# Shaping a minibinder for a PE domain-containing protein

A tyrosine, with its broad ring and polar tip, stands out on one helix of the target, a PE domain-containing protein. The largely helical site around it mixes hydrophobic and charged side chains.

Target sequence: MGEQGFRVEPGALRAYAALIEAQAERIAEIQSRLASVTLNSNDFGMLPDAQNLYQAYEEHAEVEQQNFADLGELLTDTAEGLQHSADNYESHDTAIASVYGGGR

Starting binder, 65 residues: FLAVLIYALAPKAGLSDEEIERPVSKVSVLEQAFKDSPDGDVSDPETLKAIPGALDAFEKILDKI

Predicted complex (target, then binder):
């Protein structure tokens, strides 16, 4: 077993957290745009499968909105956790008390 | 279910079957990673890697509508 080589720089954690938060903001934008898009059976054309596709879309649309919202919240929480870890690394190694079971 | 959105949006965006395959593939990767997450945690590297590509696919399609 070699040396512990998985040291992570605080700046890399912050950059990664920023990228994750940016994705959460994109999700909110996409949700807003999807809510403004209304699909009717006419949008699927006259194809034999058009009604099946429209029905599947209608059945899943509400779940899709919730999944996007849940994903956005998870990304925000992940970004906050990475920023917290970066703060700990920039502090002294013995600066211990800032994390209380991740309950924030 | 995310792939259903791509199939529903593609006719409005004027995408051919070939043009649909790439967006569906990107969204399917995200959908699979999200469903396979052991605790719904998005910190999994596969899930985090799939998110930008899937969002790009949705944004590009919505831009054409």
């Amino acid at each position: 077993m070699g040396e512990q080589g998985f040291r992570v720089e605080p700046g890399a954690l912050r950059a990664y957290a920023a990228l994750i938060e940016a994705q959460a903001e994109r999700i909110a934008e996409i949700q807003s745009r999807l809510a403004s898009v209304t699909l009717n059976s006419n949008d699927f054309g006259m194809l034999p499968d058009a009604q099946n596709l429209y029905q599947a879309y209608e059945e899943h649309a509400e779940v899709e909105q919730q999944n996007f919202a849940d994903l956005g919240e998870l990304l925000t929480d992940t970004a906050e956790g990475l920023q917290h870890s970066a703060d700990n690394y920039e502090s002294h190694d013995t600066a211990i008390a800032s994390v209380y079971g991740g309950g924030r | 279910f995310l792939a259903v959105l791509i199939y529903a949006l593609a006719p409005k965006a004027g995408l051919s079957d070939e043009e649909i395959e790439r967006p569906v593939s990107k969204v399917s990767v995200l959908e699979q990673a999200f469903k396979d997450s052991p605790d719904g945690d998005v910190s999994d590297p596969e899930t985090l890697k799939a998110i930008p590509g899937a969002l790009d696919a949705f944004e590009k399609i919505l831009d054409k509508i």

All structures and effects on binding here are computed, drawn from a model's assessment of the interface rather than from measurement. Each trial mutates the incumbent, the best design so far.

## The binder's ends and loops

Trial 1. Binder Val42 rests on target Leu74, while binder Leu62 contacts target Arg33 and Leu34. Is Val42Trp with Leu62Asp a gain-of-affinity pair?

Prediction: No, it sharply reduces modelled affinity. The binder can no longer be placed reliably. A bulky ring may crowd one contact, and a charge may spoil the other, but their effects cannot be separated.

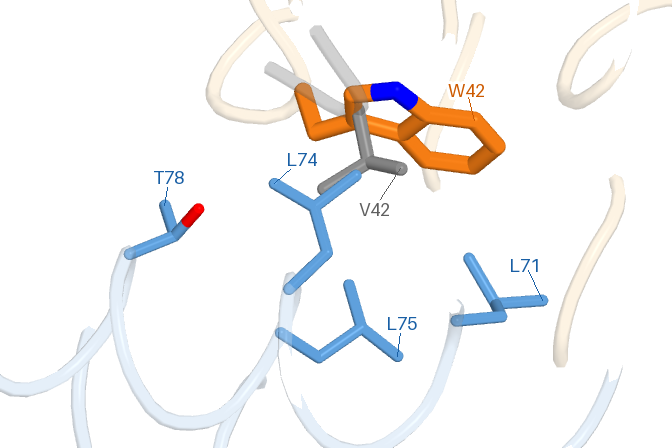
Val42Trp is shown with the old side chain gray, the new one orange, and target Leu71, Leu74, Leu75 and Thr78 blue. The close-ups each come from a single predicted structure, whose polar contacts are dashed; the text follows the consensus of the predictions, so the two can differ.

Trial 2. Binder Phe1 lies against target Glu64 and Asn67, and binder Leu62 against target Arg33 and Leu34. Do Phe1Tyr and Leu62Tyr damage the interface?

Prediction: Yes, binding is expected to suffer badly, and no dependable pose emerges. Both trials replace Leu62, which suggests that its aliphatic side chain matters, though neither isolates it.

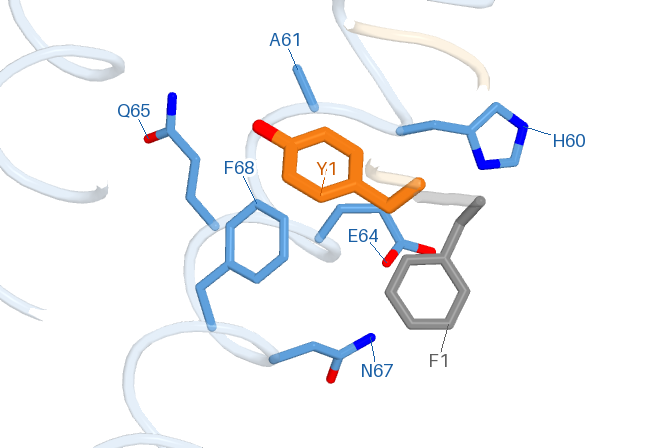
Phe1Tyr is shown near target His60, Glu64, Asn67 and Phe68.

Trial 3. Binder Phe1 contacts target Glu64 and Asn67, while Pro11, in binder helix 1, grazes target Asp43. Is the Phe1Pro, Pro11Arg variant the better binder?

Prediction: Yes, predicted far better, and it becomes the incumbent. Pro1 meets target His60, and Arg11 lies against target Phe44 and Leu53. Arginine's long stem can cover hydrophobic surface, and removing proline may steady the helix, but either mutation could be responsible.

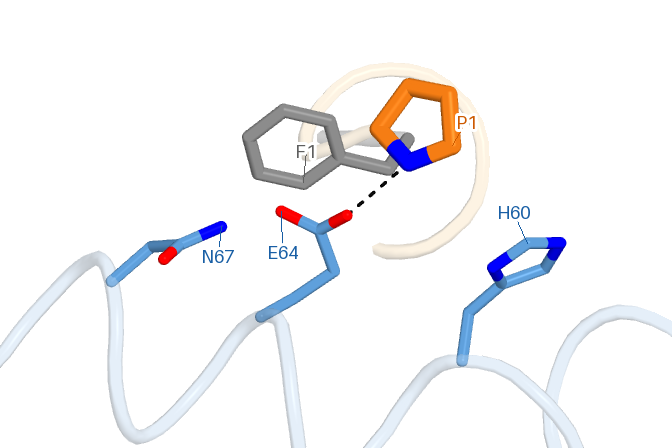
Phe1Pro appears with target His60, Glu64 and Asn67.

## The faces of binder helices 1 and 3

Trial 4. Val4, in binder helix 1, touches target Ala56. Does Val4Leu enhance binding?

Prediction: No, computed binding is essentially unaltered. Leu4 keeps that contact and reaches target His60, while binder Ala8 loses target Leu53. The gains and losses may cancel, and valine stays.

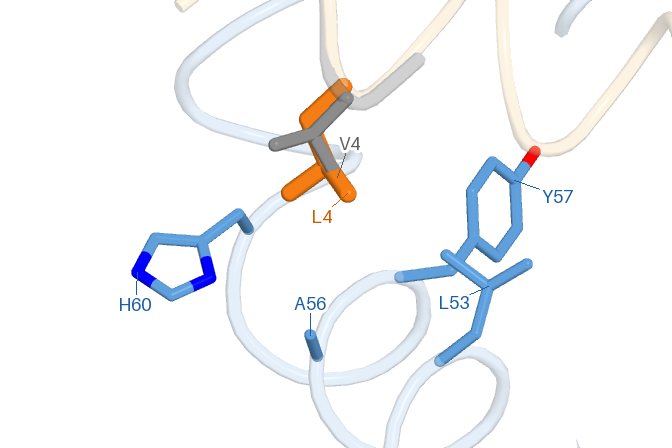
Val4Leu appears with target Leu53, Ala56, Tyr57 and His60.

Trial 5. Pro52, in binder helix 3, only brushes target Gln23 and Arg26. What's the verdict on Pro52Met?

Prediction: Favourable, with improved binding expected, so the mutation is kept. Met52 settles against target Gln23, and binder Ser43 gains a backbone hydrogen bond to target Tyr16. Methionine probably helps through its longer reach and better fit to a helix.

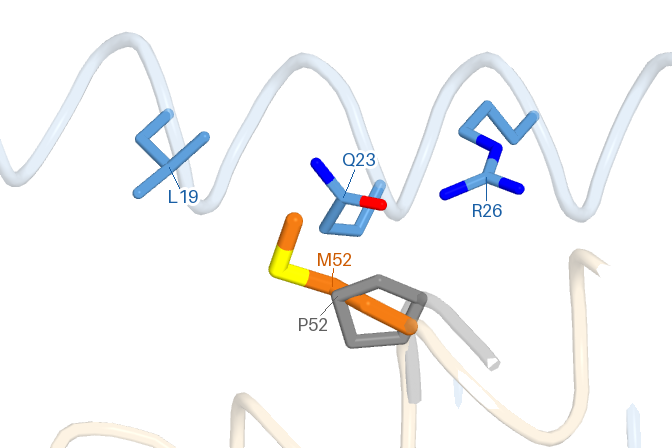
Pro52Met is drawn with target Leu19, Gln23 and Arg26.

Trial 6. Leu48, in binder helix 3, covers target Tyr16, Leu19 and Ile20, while the binder's terminal Ile65 skims target Val37. Judge Leu48Met with Ile65Leu: does binding drop?

Prediction: No, it holds steady in the model. Met48 retains only target Ile20, while Leu65 closes on target Val37, possibly an even trade. Neither is kept.

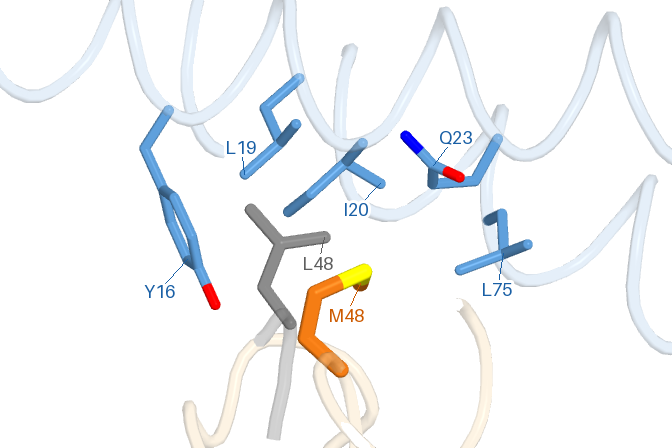
Leu48Met is shown near target Tyr16, Leu19 and Ile20.

Trial 7. Leu5, in the incumbent's helix 1, lightly touches target Leu34, Glu64 and Phe68. Is Leu5Gln a gain-of-affinity substitution?

Prediction: No, modelled affinity is about unchanged, and leucine stays. Gln5 leans on target Tyr57, so this partly polar neighbourhood seems to accept an amide.

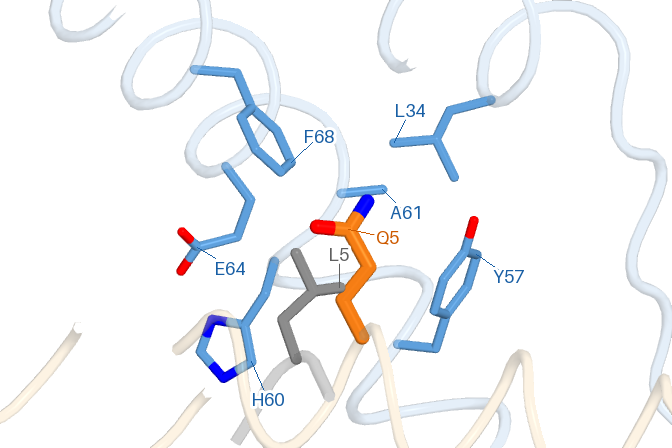
Leu5Gln appears near target Leu34, Tyr57, Glu64 and Phe68.

Trial 8. Phe58, in binder helix 3, sits against target Ile30 and Phe68. Does Phe58Ile damage the interface?

Prediction: No, binding is expected to hold. Ile58 keeps both partners, although some packing elsewhere is lost. Hydrophobic bulk appears sufficient without a ring, but the incumbent stands.

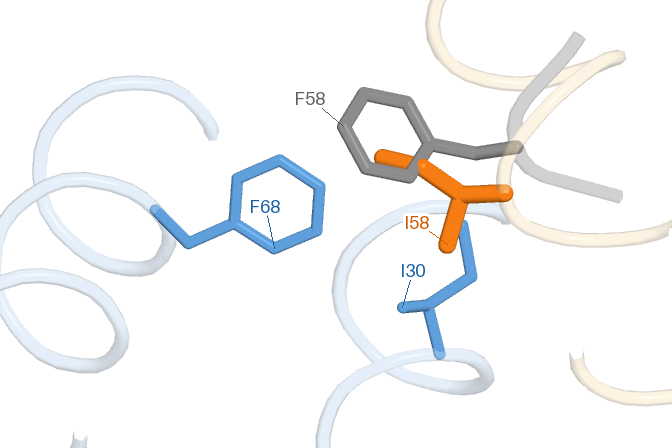
Phe58Ile is drawn with target Ile30 and Phe68.

Trial 9. At opposite ends of binder helix 3, Pro45 grazes target Tyr16 and Asp63 forms a salt bridge with target Arg33. Is the Pro45Ile, Asp63Pro variant the better binder?

Prediction: No, predicted worse. Ile45 engages target Tyr16, but the salt bridge disappears and binder Leu62 loses target Leu34. Proline lacks a backbone hydrogen-bond donor and may distort the helix end, though it is not tested alone.

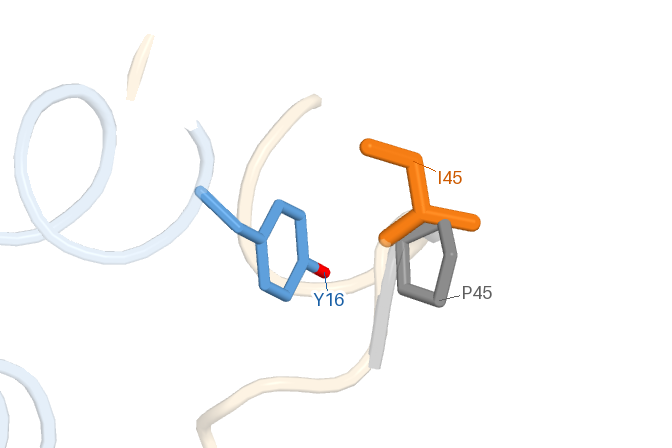
Pro45Ile is shown beside target Tyr16.

Trial 10. Binder Asp63 pairs with target Arg33. Does Asp63Ala enhance binding?

Prediction: No, computed binding is about the same, and aspartate stays. Ala63 hardly reaches the arginine, so the salt bridge looks dispensable and its loss alone is unlikely to explain trial 9.

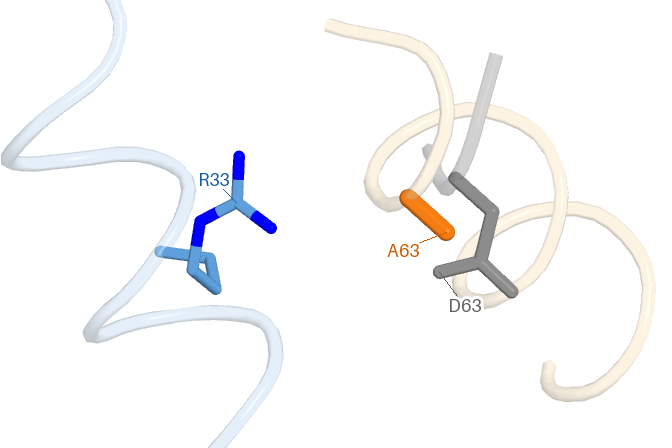
Asp63Ala is shown beside target Arg33.

Trial 11. Leu55, midway along binder helix 3, nestles among target Gln23, Arg26, Ile27 and Ile30. What's the verdict on Leu55Gln?

Prediction: Neutral, with similar binding expected, so leucine remains. Gln55 keeps most of the packing and hydrogen-bonds to target Arg26 and the backbone of target Gln23. Those bonds may repay the cost of burying an amide.

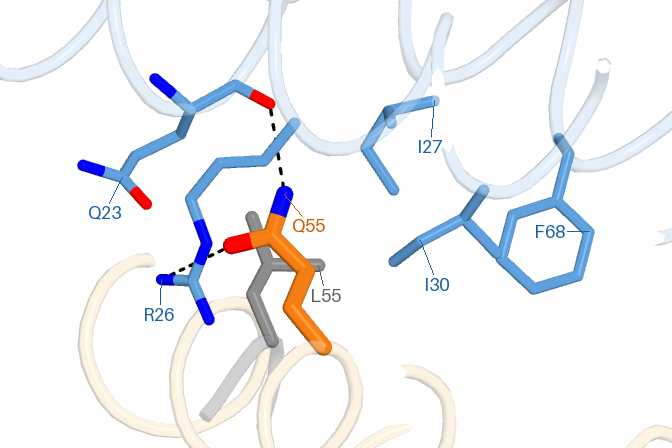
Leu55Gln appears with target Gln23, Arg26, Ile27 and Ile30.

## The target patches around Leu71 and Tyr57

Trial 12. Binder Val4 now touches target His60, and binder Val42 reaches from its loop to target Leu74, Leu75 and Thr78. Judge Val4Gln with Val42Leu: does binding drop?

Prediction: Yes, modelled binding drops. Gln4 shifts to target Leu53. Leu42 keeps valine's partners and gains a backbone hydrogen bond to target Tyr16 as binder Ser43 loses its own. With loop packing preserved, the polar Gln4 is a plausible but unproven cause.

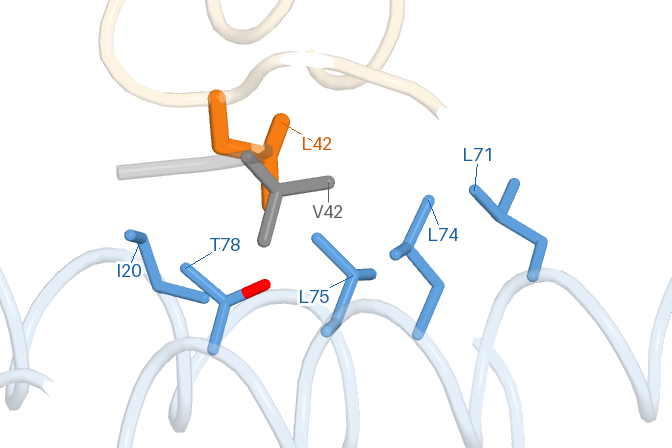
Val42Leu is drawn near target Leu74, Leu75 and Thr78.

Trial 13. In this incumbent, binder Pro1 just brushes target Glu64, and binder Val42 contacts target Leu74, Leu75 and Thr78. Is Pro1Ser with Val42Tyr a gain-of-affinity pair?

Prediction: No, computed affinity is about unchanged. Ser1 makes backbone hydrogen bonds to target His60 and Glu64, while Tyr42 lies on target Leu71 and Leu74. The new contacts may merely offset those lost, and neither mutation is kept.

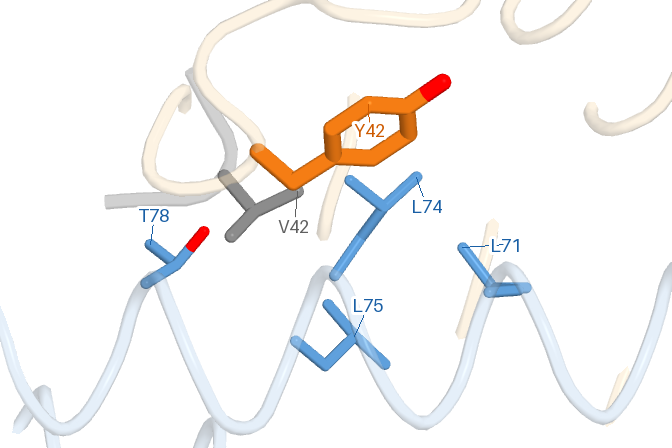
Val42Tyr appears with target Leu71, Leu74, Leu75 and Thr78.

Trial 14. Ser37, in the loop after binder helix 2, has no consistent contact with the target. Does Ser37Met damage the interface?

Prediction: No, it is expected to benefit binding, and it joins the incumbent. Met37 reaches target Asp70 and Leu71. Packing shifts elsewhere, with binder Leu30 gaining target Phe68 and binder Leu62 losing target Leu34. The flexible, nonpolar side chain probably covers surface that serine leaves exposed.

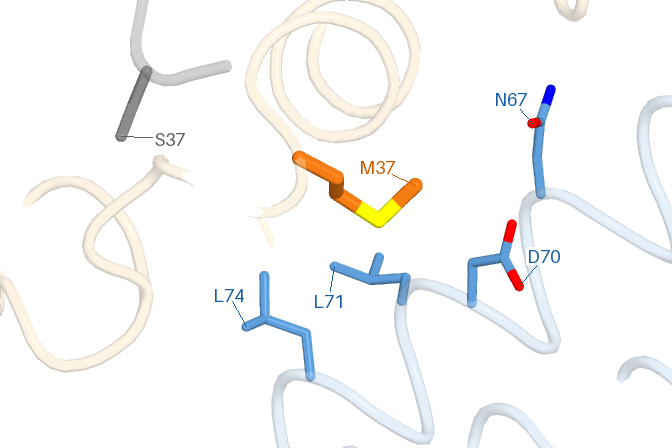
Ser37Met is shown with target Asn67, Asp70, Leu71 and Leu74, the old binder overlaid on the new pose.

Trial 15. Val4 of the new incumbent contacts target Ala56 and His60. Is the Val4Leu variant the better binder here?

Prediction: No, predicted worse. Leu4 meets target Leu53, Ala56 and Tyr57, but binder Leu2 and Leu5 lose their packing against target Glu64. Since the same mutation is neutral in trial 4, the cost of extra bulk seems to depend on how the surrounding interface sits.

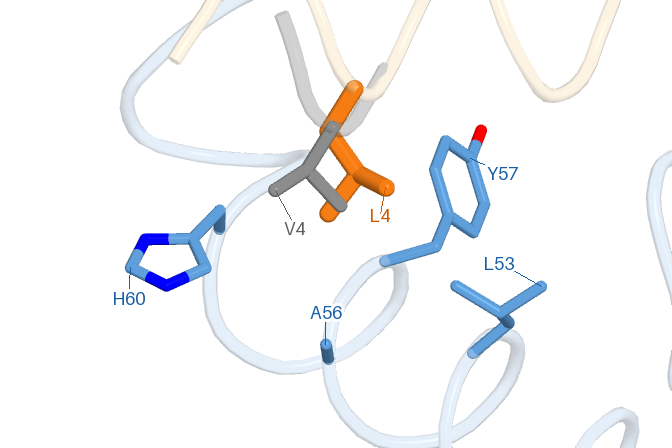
Val4Leu is drawn with target Leu53, Ala56, Tyr57 and His60.

Trial 16. Binder Val42 rests on target Leu74, Leu75 and Thr78, and its loop neighbour Asp44 skims target Tyr16. Do Val42Tyr and Asp44Ser enhance binding?

Prediction: No, they reduce modelled binding. Tyr42 contacts target Leu71 and Leu75, Ser44 remains peripheral, and binder Phe58 loses target Leu34. Tyrosine is tolerated in trial 13, which casts some suspicion on Asp44Ser, although the backgrounds differ.

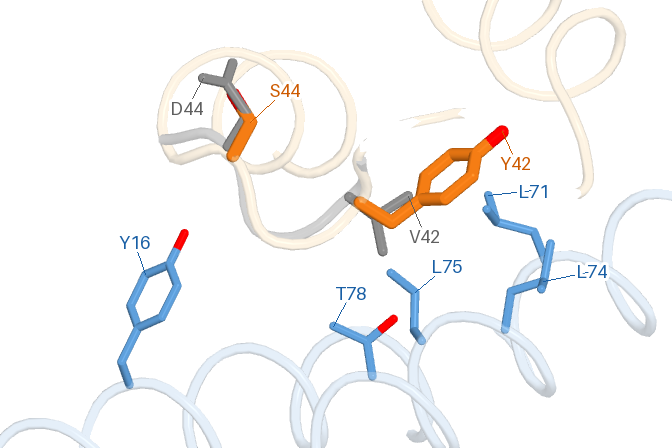
Val42Tyr and Asp44Ser appear with target Tyr16, Leu71, Leu74, Leu75 and Thr78.

Trial 17. Binder Val4 contacts target Ala56 and His60, and binder Asp44 grazes target Tyr16. What's the verdict on Val4Leu with Asp44Ser?

Prediction: Unfavourable, with much weaker binding expected. Leu4 meets target Ala56 and Tyr57, packing is lost along binder helix 1, and Ser44 still hardly reaches the target. The drop exceeds that of Val4Leu alone, implicating Asp44Ser. Its contacts do not explain why, but aspartate may stabilize the start of helix 3.

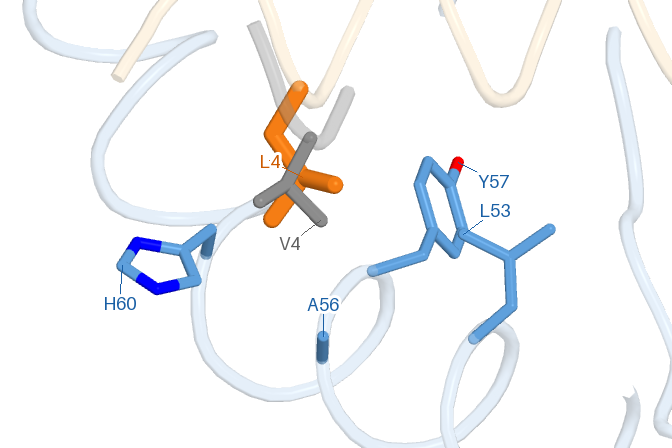
Val4Leu is shown with target Leu53, Ala56, Tyr57 and His60.

## The target's loop and binder helix 2

Trial 18. Binder Lys12 hydrogen-bonds to the backbone of target Thr38, lies against target Leu39 and forms a salt bridge with target Asp43. Judge Lys12Arg: does binding drop?

Prediction: No, computed binding holds steady, and lysine stays. Arg12 loses the hydrogen bond but preserves the packing and salt bridge, so either long, positive side chain appears adequate.

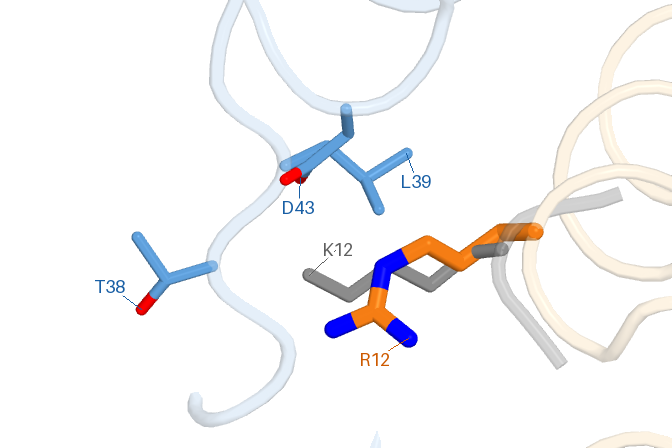
Lys12Arg appears with target Thr38, Leu39 and Asp43.

Trial 19. Ala33, in binder helix 2, brushes target Leu71, while binder Val42 contacts target Leu74, Leu75 and Thr78. Is Ala33Ile with Val42Tyr a gain-of-affinity pair?

Prediction: No, modelled affinity is about unchanged, and neither is kept. Both new side chains engage target Leu71, but Tyr42 lacks valine's contact with target Leu75 and binder Arg11 loses target Leu53. With Met37 already there, more cover on target Leu71 may add little.

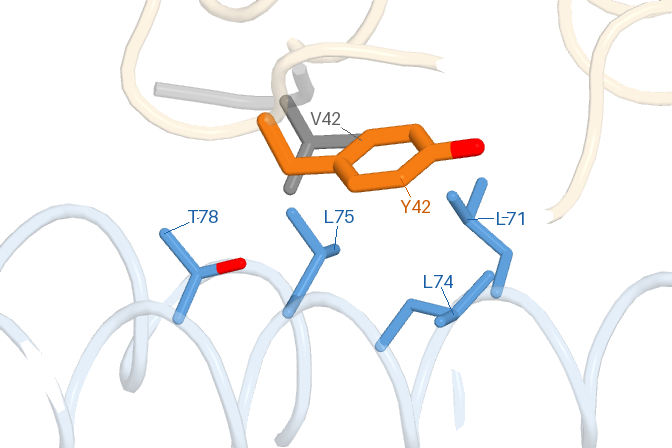
Val42Tyr is drawn with target Leu71, Leu74, Leu75 and Thr78.

## The whole interface

The best design carries Phe1Pro, Pro11Arg, Ser37Met and Pro52Met. It is predicted to bind far better than the starting binder, and its interface is modelled with confidence.

Final sequence: PLAVLIYALARKAGLSDEEIERPVSKVSVLEQAFKDMPDGDVSDPETLKAIMGALDAFEKILDKI

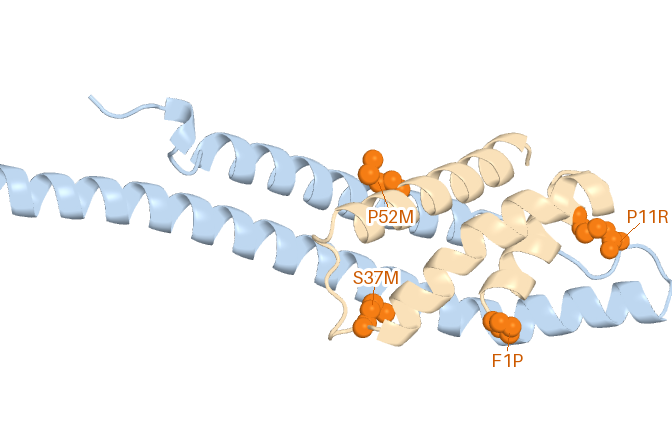
The final complex shows the target in pale blue, the binder in pale orange and the mutated side chains as orange spheres.

The predictions favor broad hydrophobic coverage with charged partners alongside. Binder Leu48, Met52, Leu55, Phe58 and Leu62 follow the target helix from Tyr16 to Leu34, while binder Phe34, Met37 and Val42 cover the target from Asn67 to Thr78. Methionine helps at binder positions 37 and 52, where the original residues make little or no contact, and Pro1 and Arg11 are favored as a pair. Position 58 accepts isoleucine, and positions 5 and 55 accept glutamine.

A long, positive side chain at binder position 12 suits target Asp43. Binder Asp56 and Glu59 pair with target Arg26, though neither is tested, while the salt bridge from binder Asp63 appears optional.

The predictions also favor keeping the binder's compact Val4, its Asp44 and, less certainly, its Leu62. On the evidence of paired mutations only, they caution against glutamine at position 4, tryptophan at 42, aspartate or tyrosine at 62, and proline at 63.